The starting design was a 124-residue nanobody modelled against holo-ACP synthase from an unclassified Streptomyces, where it sat across a patch of strands and the helices beside them.

Target sequence: MSAAAALTALGGVGSALAVGIDVVDAERLGSMVARRGQPLRDRLFTPVEQALCEGASPRYRTYCMAGRLAAKEAVRKALGAHGDGIGWLEVEIGRAASGEPLTGLSGRAQEAFRRAGFSGFRLSIAHEAGVAVAIALALGAPGAGVNTYET

Starting binder sequence: DVQLVESGGGLVHPGGSLRLSCAASGRTSSIDVMGWFRQAPGKDREFVAAIVWSIGRTYYADSVQGRFTISRDNDKNSVYLQMNSLKPEDTAVYYCAAQKNWVVVNDPSYYDYWGRGTQVTVSS

Predicted structure:
């Protein structure tokens, strides 16, 4: 039984449609960022994400970046075939007032999300033992046919 | 649930300014994004501006970029739209809207809550 099928059986919001999971080696990412500097950060992270990861220590910055990179990939995987060709900057990982991760989509990611018929994502990120892990749960489908002829 | 109340609309001459306000009440902790849409007579509702509440990330439609500014007041659960250099084509009913799950800010179909709207008229 897939994770999506299990969530659907449990009666998630609308219908639970998909899940993505990813793991990032935080120490290896930190080393690459230290060597390649700002160009690598700009390739992988939006200015907002970089600002959110500003902190008192390099360790905090490294885990924050690794978690967001894992979350971006988890979102891409949750989109399945629709997620092919999505760029790193088209999935932006924010932070709620409660501290929980959020995601916003633009460009090709926005279009893929619309085609997949999802209404949103729920994210969770954890850090342990030099790695960051993220899970992205795709939330129910909007009534696409109904919505299109009501505009 | 969430209720949104707009204020600040009115009549203004071209080149003038207005400041719209939207106060959110109810279960506002569930809101990721607040934004503004507008609808002129006979036209579809169009995106104007949005702000991601927790992080202050802003978005603007091309037609208002540089003239309008969205901002938030965390203490009052309110957002504001400062509209400068107003043009007759800005005439519309302006709607405050809220999105529970930040995902796509420029598509009205992803917004869960809507205010009743406030009229902005730019008249020469």
């Amino acid at each position: 039984m897939s994770a999506a099928a299990a969530l659907t059986a449990l009666g998630g919001v609308g219908s639970a449609l998909a899940v993505g999971i990813d793991v990032v080696d935080a120490e290896r990412l930190g080393s690459m960022v230290a060597r390649r500097g700002q160009p690598l950060r700009d390739r992988l992270f939006t200015p907002v994400e970089q600002a959110l990861c500003e902190g008192a220590s390099p360790r905090y910055r490294t885990y924050c970046m690794a978690g967001r990179l894992a979350a971006k990939e988890a979102v891409r995987k949750a989109l399945g075939a629709h997620g092919d060709g999505i760029g790193w900057l088209e999935v932006e990982i924010g932070r709620a007032a409660s501290g929980e991760p959020l995601t916003g989509l633009s460009g090709r990611a926005q279009e893929a999300f619309r085609r997949a018929g999802f209404s949103g994502f729920r994210l969770s990120i954890a850090h342990e033992a030099g790695v960051a892990v993220a899970i992205a749960l795709a939330l129910g489908a909007p009534g696409a046919g109904v919505n299109t002829y009501e505009t | 649930d969430v209720q949104l109340v707009e204020s600040g609309g009115g009549l203004v001459h071209p080149g003038g300014s207005l400041r719209l306000s939207c106060a959110a009440s109810g279960r506002t902790s569930s809101i990721d994004v607040m934004g503004w849409f507008r609808q002129a007579p006979g036209k579809d509702r169009e995106f104007v501006a949005a702000i991601v509440w927790s992080i202050g990330r802003t978005y603007y439609a091309d037609s208002v970029q540089g003239r309008f500014t969205i901002s938030r007041d965390n203490d009052k659960n309110s957002v504001y739209l400062q509209m400068n250099s107003l043009k007759p084509e800005d005439t519309a009913v302006y709607y405050c809207a809220a999105q529970k799950n930040w995902v796509v800010v420029n598509d009205p179909s992803y917004y869960d809550y809507w205010g009743r709207g406030t009229q902005v008229t730019v008249s020469s």

Numbering runs sequentially along each chain and follows no antibody scheme. The binder's CDR3 loop supplied most of the interface, with W102 and V103 on the target's strands and V104, N106 and Y110 against a helix. CDR1 contributed D32, while CDR2 contributed S54 and R57.

All structures and changes in binding were predicted by computation, and none was confirmed by measurement. Each step mutated the best binder so far, called the reference, and its mutations were carried forward only if they improved on it.

The first step combined S54G, R57I and W102F. In the binder, S54 had hydrogen-bonded to the backbone of target R95 and touched A96, R57 had met V48 and formed a salt bridge with E92, and W102 had covered E92, L102, T103 and G104. The mutations yielded a much looser predicted binder. No reliable pose emerged, perhaps because a hydroxyl, a charge and part of a broad ring surface were lost together.

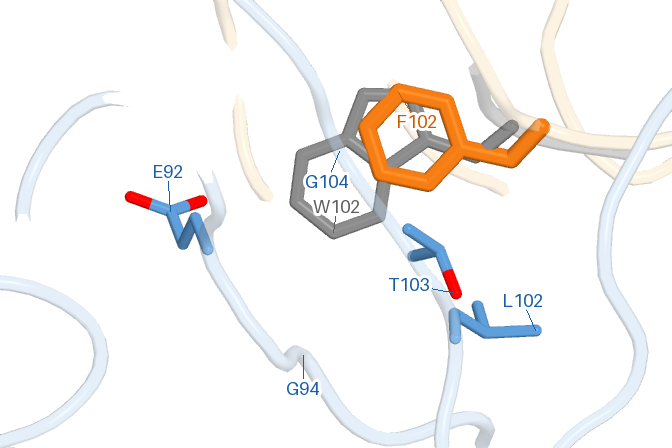
W102F is shown with target E92, G94 and L102 to G104, with the old side chain gray, the new one orange and target residues blue. Here and below, any dashes link polar atoms that lie close in one sampled model; the discussion ignores those that don't recur across predictions.

The next step paired S54K with W102Y, replacing the serine beside target R95 and A96 and the tryptophan on the strands. When these went into the binder, predicted affinity fell sharply. The variant could not be placed with confidence. Lysine may have been too long for the serine's backbone hydrogen bond, and tyrosine may have covered the strands less fully.

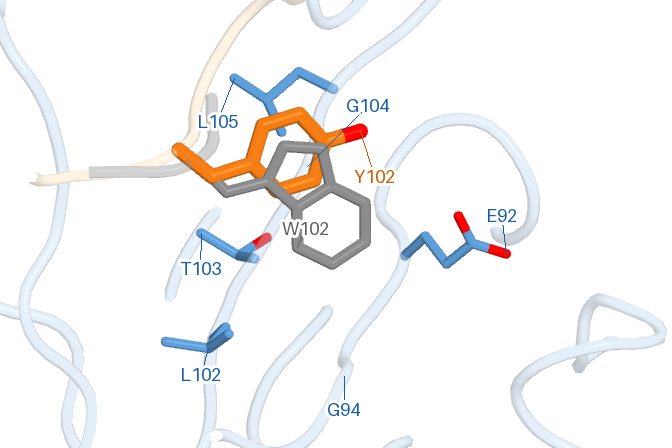
W102Y is laid onto the reference pose beside target E92, G94 and L102 to L105.

R57K and Y110G altered the binder's partner for target E92 and V48 and the ring that rested on target F113. In terms of predicted binding, the pair was a large setback from the reference. No dependable contacts could be assigned. Lysine kept the charge whereas glycine removed a whole side chain, making Y110G the likelier cause on chemical grounds.

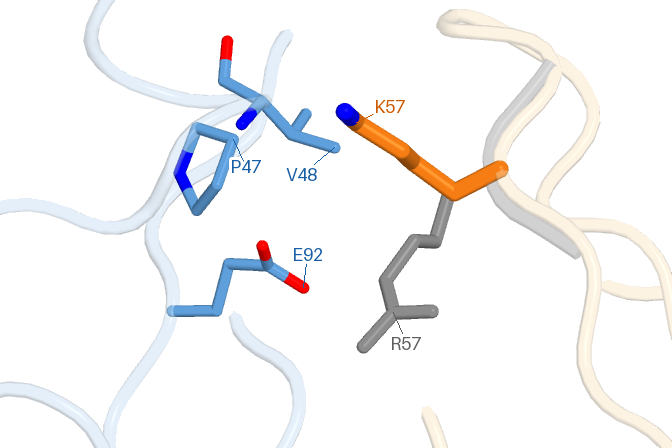
R57K is overlaid on the reference pose near target P47, V48 and E92.

R57S and N106S shortened the arginine paired with target E92 and the asparagine hydrogen-bonded to target Q110. Under these mutations, computed affinity moved steeply downward. The binder's position became uncertain. Serine is polar, but it carries no charge and probably lacked the reach to replace either interaction.

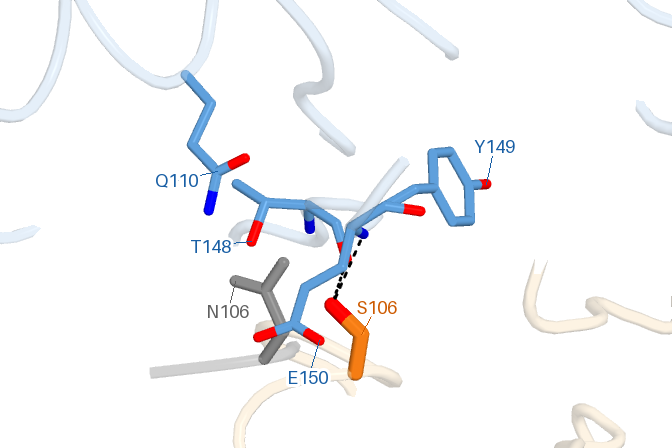
N106S is shown with target Q110, T148, Y149 and E150.

N101L and W102S changed adjacent CDR3 residues, the first hydrogen-bonded to target R122 and the second spread over the strands. Modelled affinity afterward stood far below that of the reference, and no convincing complex formed. A leucine side chain cannot make hydrogen bonds and serine offers little packing surface, so either mutation could have contributed.

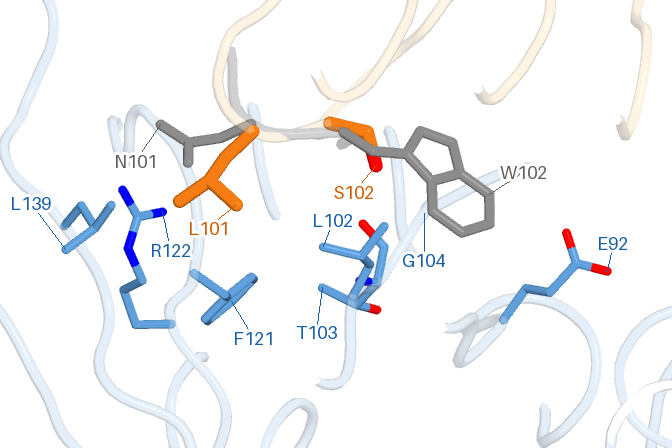
W102S and N101L are laid onto the reference pose among target E92, L102 to G104, F121 and R122.

D32N and W102Y changed two binder residues that both touched target L102. Together they yielded a binder predicted to be far looser, with no settled orientation. Asparagine preserved the shape of aspartate while removing its charge. Suspicion fell more naturally on the smaller ring at position 102, although the pair did not separate the two effects.

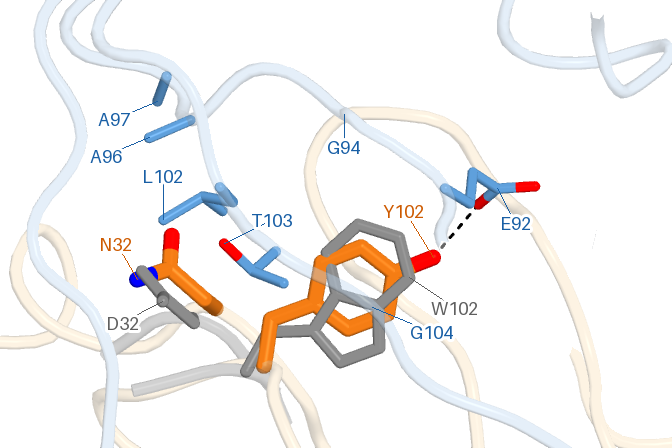
W102Y and D32N appear with target E92, G94, A96, A97 and L102 to G104.

I55G came next, with N101F. Binder I55 had only grazed target V48, L52, G94 and R95, while N101 had bonded to R122. With both mutations in place, expected affinity dropped greatly, and the pose was unresolved. Glycine may have made CDR2 too flexible, or the phenyl ring may have fitted poorly where a small amide had been.

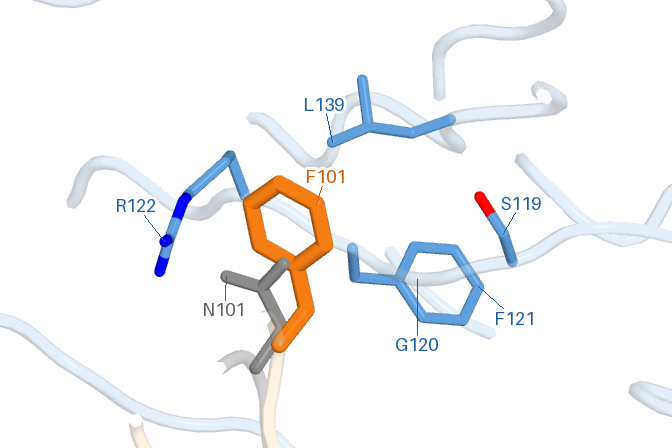
N101F is shown beside target S119 to R122 and L139.

D32N, N101L and W102Y were then combined, affecting the contacts with target L102, R122 and the strand surface around G104. For predicted binding, this was a long way backward from the reference. The model offered no trustworthy arrangement. The result resembled that of D32N with W102Y, so adding leucine evidently did not rescue that pair.

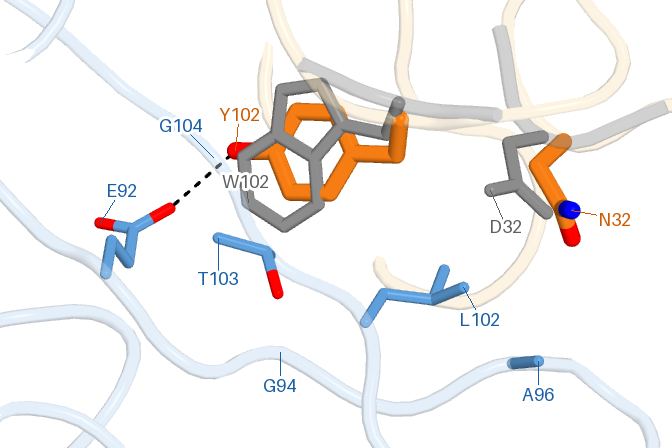
W102Y and D32N are drawn with target E92, G94, A96 and L102 to G104.

W102M and Y110M replaced the binder's aromatic rings on the strands and on target F113, respectively. Under this pair, predicted affinity moved far downward, leaving no clear binding mode. Methionine is hydrophobic but narrow and flexible, which suggested that at least one site needed the shape of a flat ring as well as a nonpolar surface.

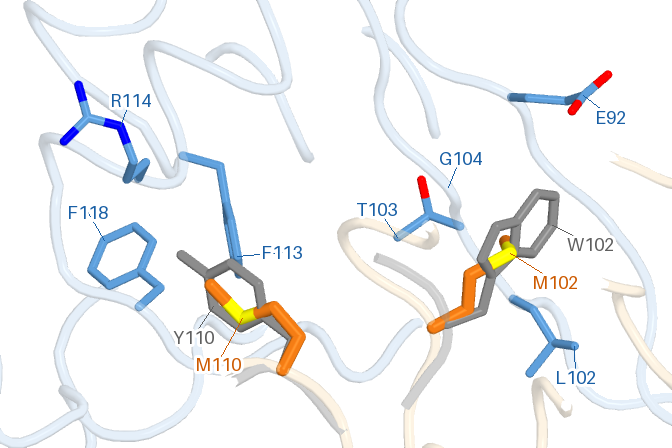
W102M and Y110M are overlaid on the reference pose with target E92, L102 to G104, F113 and R114.

R57K, W102Y and N106T changed the salt bridge to target E92, the ring beside it and the hydrogen bond to target Q110. Computed affinity after these mutations stood far beneath the reference's. No firm pose was available to explain why. Each substitution stayed within a chemical family, but small differences in reach and shape may have added up.

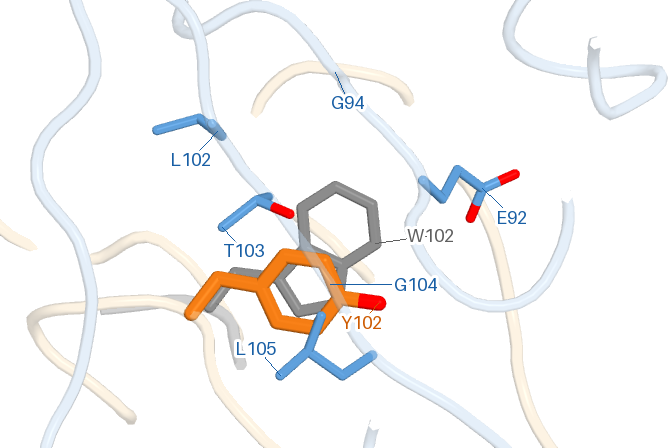
W102Y is placed on the reference pose against target E92, G94 and L102 to L105.

S54Y, I55W and V103W introduced large aromatic side chains. Binder S54 had bonded to target R95, I55 had brushed the surface near V48, and V103 had nestled against L105 and F113 while making a backbone hydrogen bond with L105. The set yielded a much weaker binder in the prediction. It found no definite seat, plausibly because the added bulk held the loops away from the target's backbone.

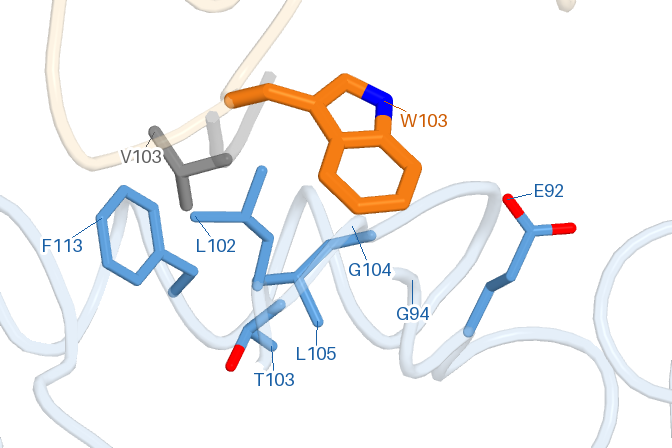
V103W is shown with target E92, G94, L102 to L105 and F113.

S54E and R57F replaced the CDR2 residues that engaged target R95 and A96 on one side and V48 and E92 on the other. When they were introduced, modelled affinity fell heavily, and the starting design remained the reference. The pose was too uncertain to read. Removing a positive charge and adding a negative one probably suited the neighborhood of the acidic E92 poorly.

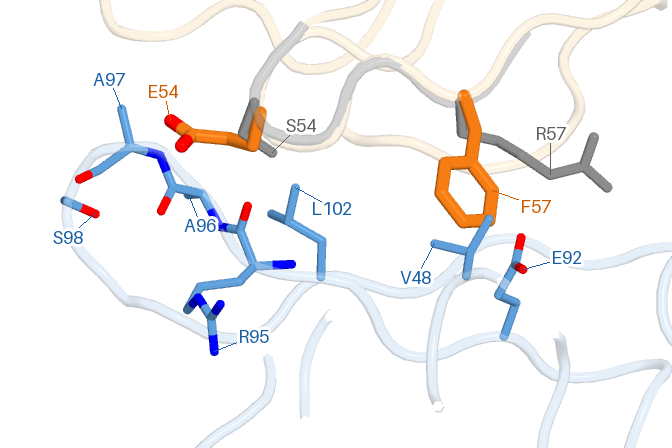
S54E and R57F are laid onto the reference pose near target V48, E92 and R95 to S98.

D32N, R57K and D107F followed. Binder D32 had touched target L102, R57 had engaged V48 and E92, and D107 had lacked a lasting partner. In terms of predicted binding, the set was an improvement over the reference, and all three mutations were carried forward.

N32 still touched target L102, K57 kept the E92 salt bridge but gave up V48, and F107 lay against target R114. Elsewhere, binder W102 gained contact with target G94, while V103 reached G120 and added a backbone hydrogen bond with T103. An aromatic ring can pack along an arginine side chain, so F107 was a plausible source of the gain, though it was not tested alone. The result also showed that D32N and R57K, both present in earlier losses, were tolerable in this setting.

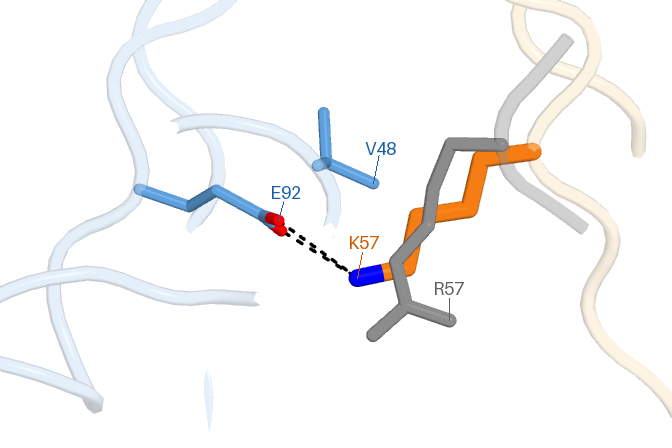
R57K is shown with target V48 and E92.

On the new reference, V103F, V104M and F107L were made together. Binder V103 had paired with the backbone of target T103 and L105 and touched F113 and G120, V104 had met Q110 and F113, and F107 had met R114. Under these mutations, expected affinity moved sharply downward, and no credible pose remained. Larger side chains at the valine positions may have pried the paired backbones apart, while leucine gave up the flat face at position 107.

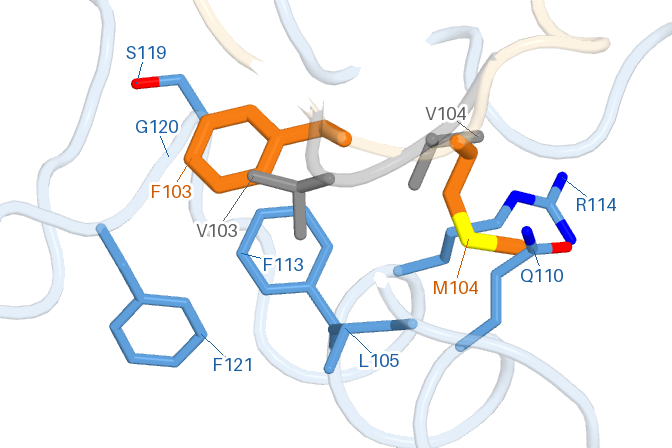
V103F and V104M are overlaid on the reference pose among target L105, Q110, F113, R114 and S119 to F121.

The next pair was N101Q and S109V. In this reference, binder N101 no longer bonded to target R122 and only skimmed S119, G120 and F121, while S109 had no persistent contact. Predicted affinity after the mutations stood above that of the reference, and the variant took its place.

Q101 rested on target G120 and hydrogen-bonded to the backbone of F121. Glutamine's extra methylene probably brought the amide within reach of the strand, allowing a bond that the leucine and phenylalanine side chains tried earlier could not make. V109 made no steady contact either, but an indirect effect on the loop could not be excluded.

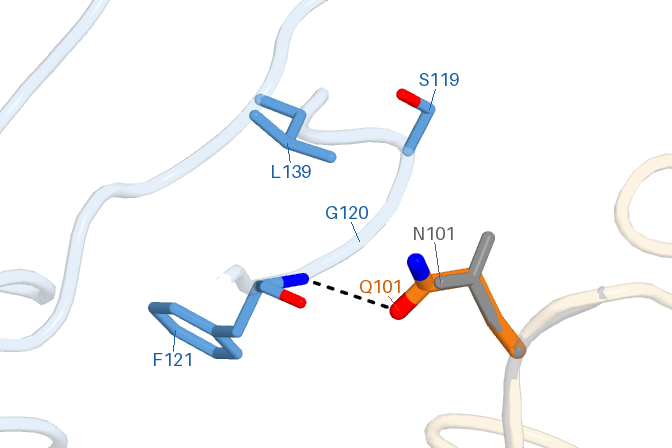
N101Q is shown with target S119, G120, F121 and L139.

V103P was then paired with F107W. Binder V103 had held its backbone bonds to target T103 and L105 and packed among those residues, F113, G120 and F121, while F107 had leaned on R114. The mutations yielded a looser predicted binder and were not kept.

P103 retained the bond to target L105 and the packing with L105 and F113, but lost T103, G120 and F121. W107 still touched R114. Proline has no backbone NH to donate, which would explain the missing bond to T103, although the larger ring at position 107 may have shared responsibility for the decline.

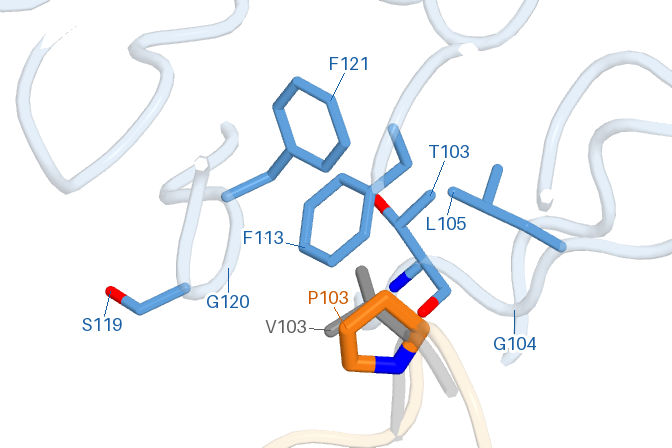
V103P is drawn with target T103 to L105, F113 and S119 to F121.

K57E and Y110E replaced the lysine paired with target E92 and the tyrosine lying against target F113 and R114. When both glutamates went into the binder, predicted affinity fell steeply, and the reference was retained. The variant had no well-defined placement. E57 would be expected to repel E92, and E110 was probably a poor partner for the nonpolar ring of F113, even with R114 nearby.

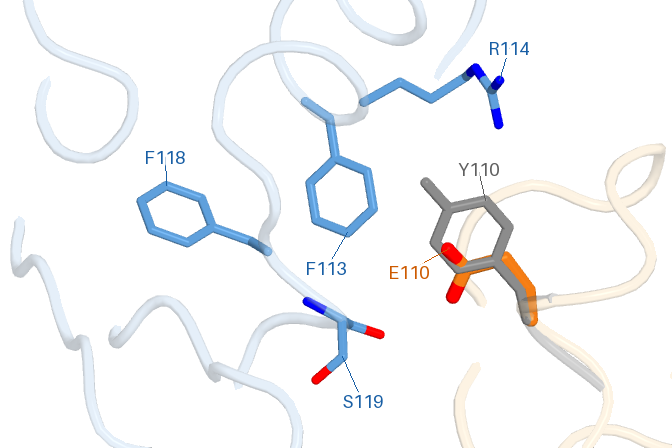
Y110E is laid onto the reference pose beside target F113, R114, F118 and S119.

The best design overall carried D32N, R57K, N101Q, D107F and S109V. It was predicted to bind far better than the starting design, although its modelled interface was only moderately certain.

Final binder sequence: DVQLVESGGGLVHPGGSLRLSCAASGRTSSINVMGWFRQAPGKDREFVAAIVWSIGKTYYADSVQGRFTISRDNDKNSVYLQMNSLKPEDTAVYYCAAQKQWVVVNFPVYYDYWGRGTQVTVSS

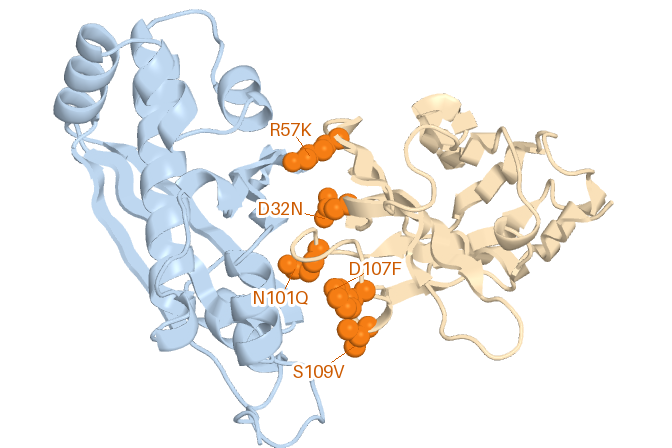
The whole final complex is shown with the target pale blue, the binder pale orange and the side chains that differ from the start as orange spheres.

Taken together, the predictions favored a binder whose CDR3 lay closely along the target's strands. That meant a broad tryptophan at binder position 102, a compact valine at 103 with its backbone free to bond to target T103 and L105, and a glutamine at 101 long enough to reach the backbone of F121. Against the helix bearing target Q110, F113 and R114, they favored valine at 104 and aromatic rings at 107 and 110. In CDR2, the preferred arrangement was a small hydrogen-bonding serine at 54, isoleucine at 55 against target V48, and a positive charge at 57 facing E92. In CDR1, either aspartate or asparagine at 32 could touch target L102.

The predictions disfavored combinations that replaced binder W102, put bulk or proline at 103, removed the ring at 110, replaced the serine at 54, or neutralized or reversed the charge at 57. Because every step changed several residues, these preferences were inferred from combinations. The pattern they supported was to preserve the tryptophan, the backbone pairing and the salt bridge, and to seek new contacts from nearby positions that had little hold on the target.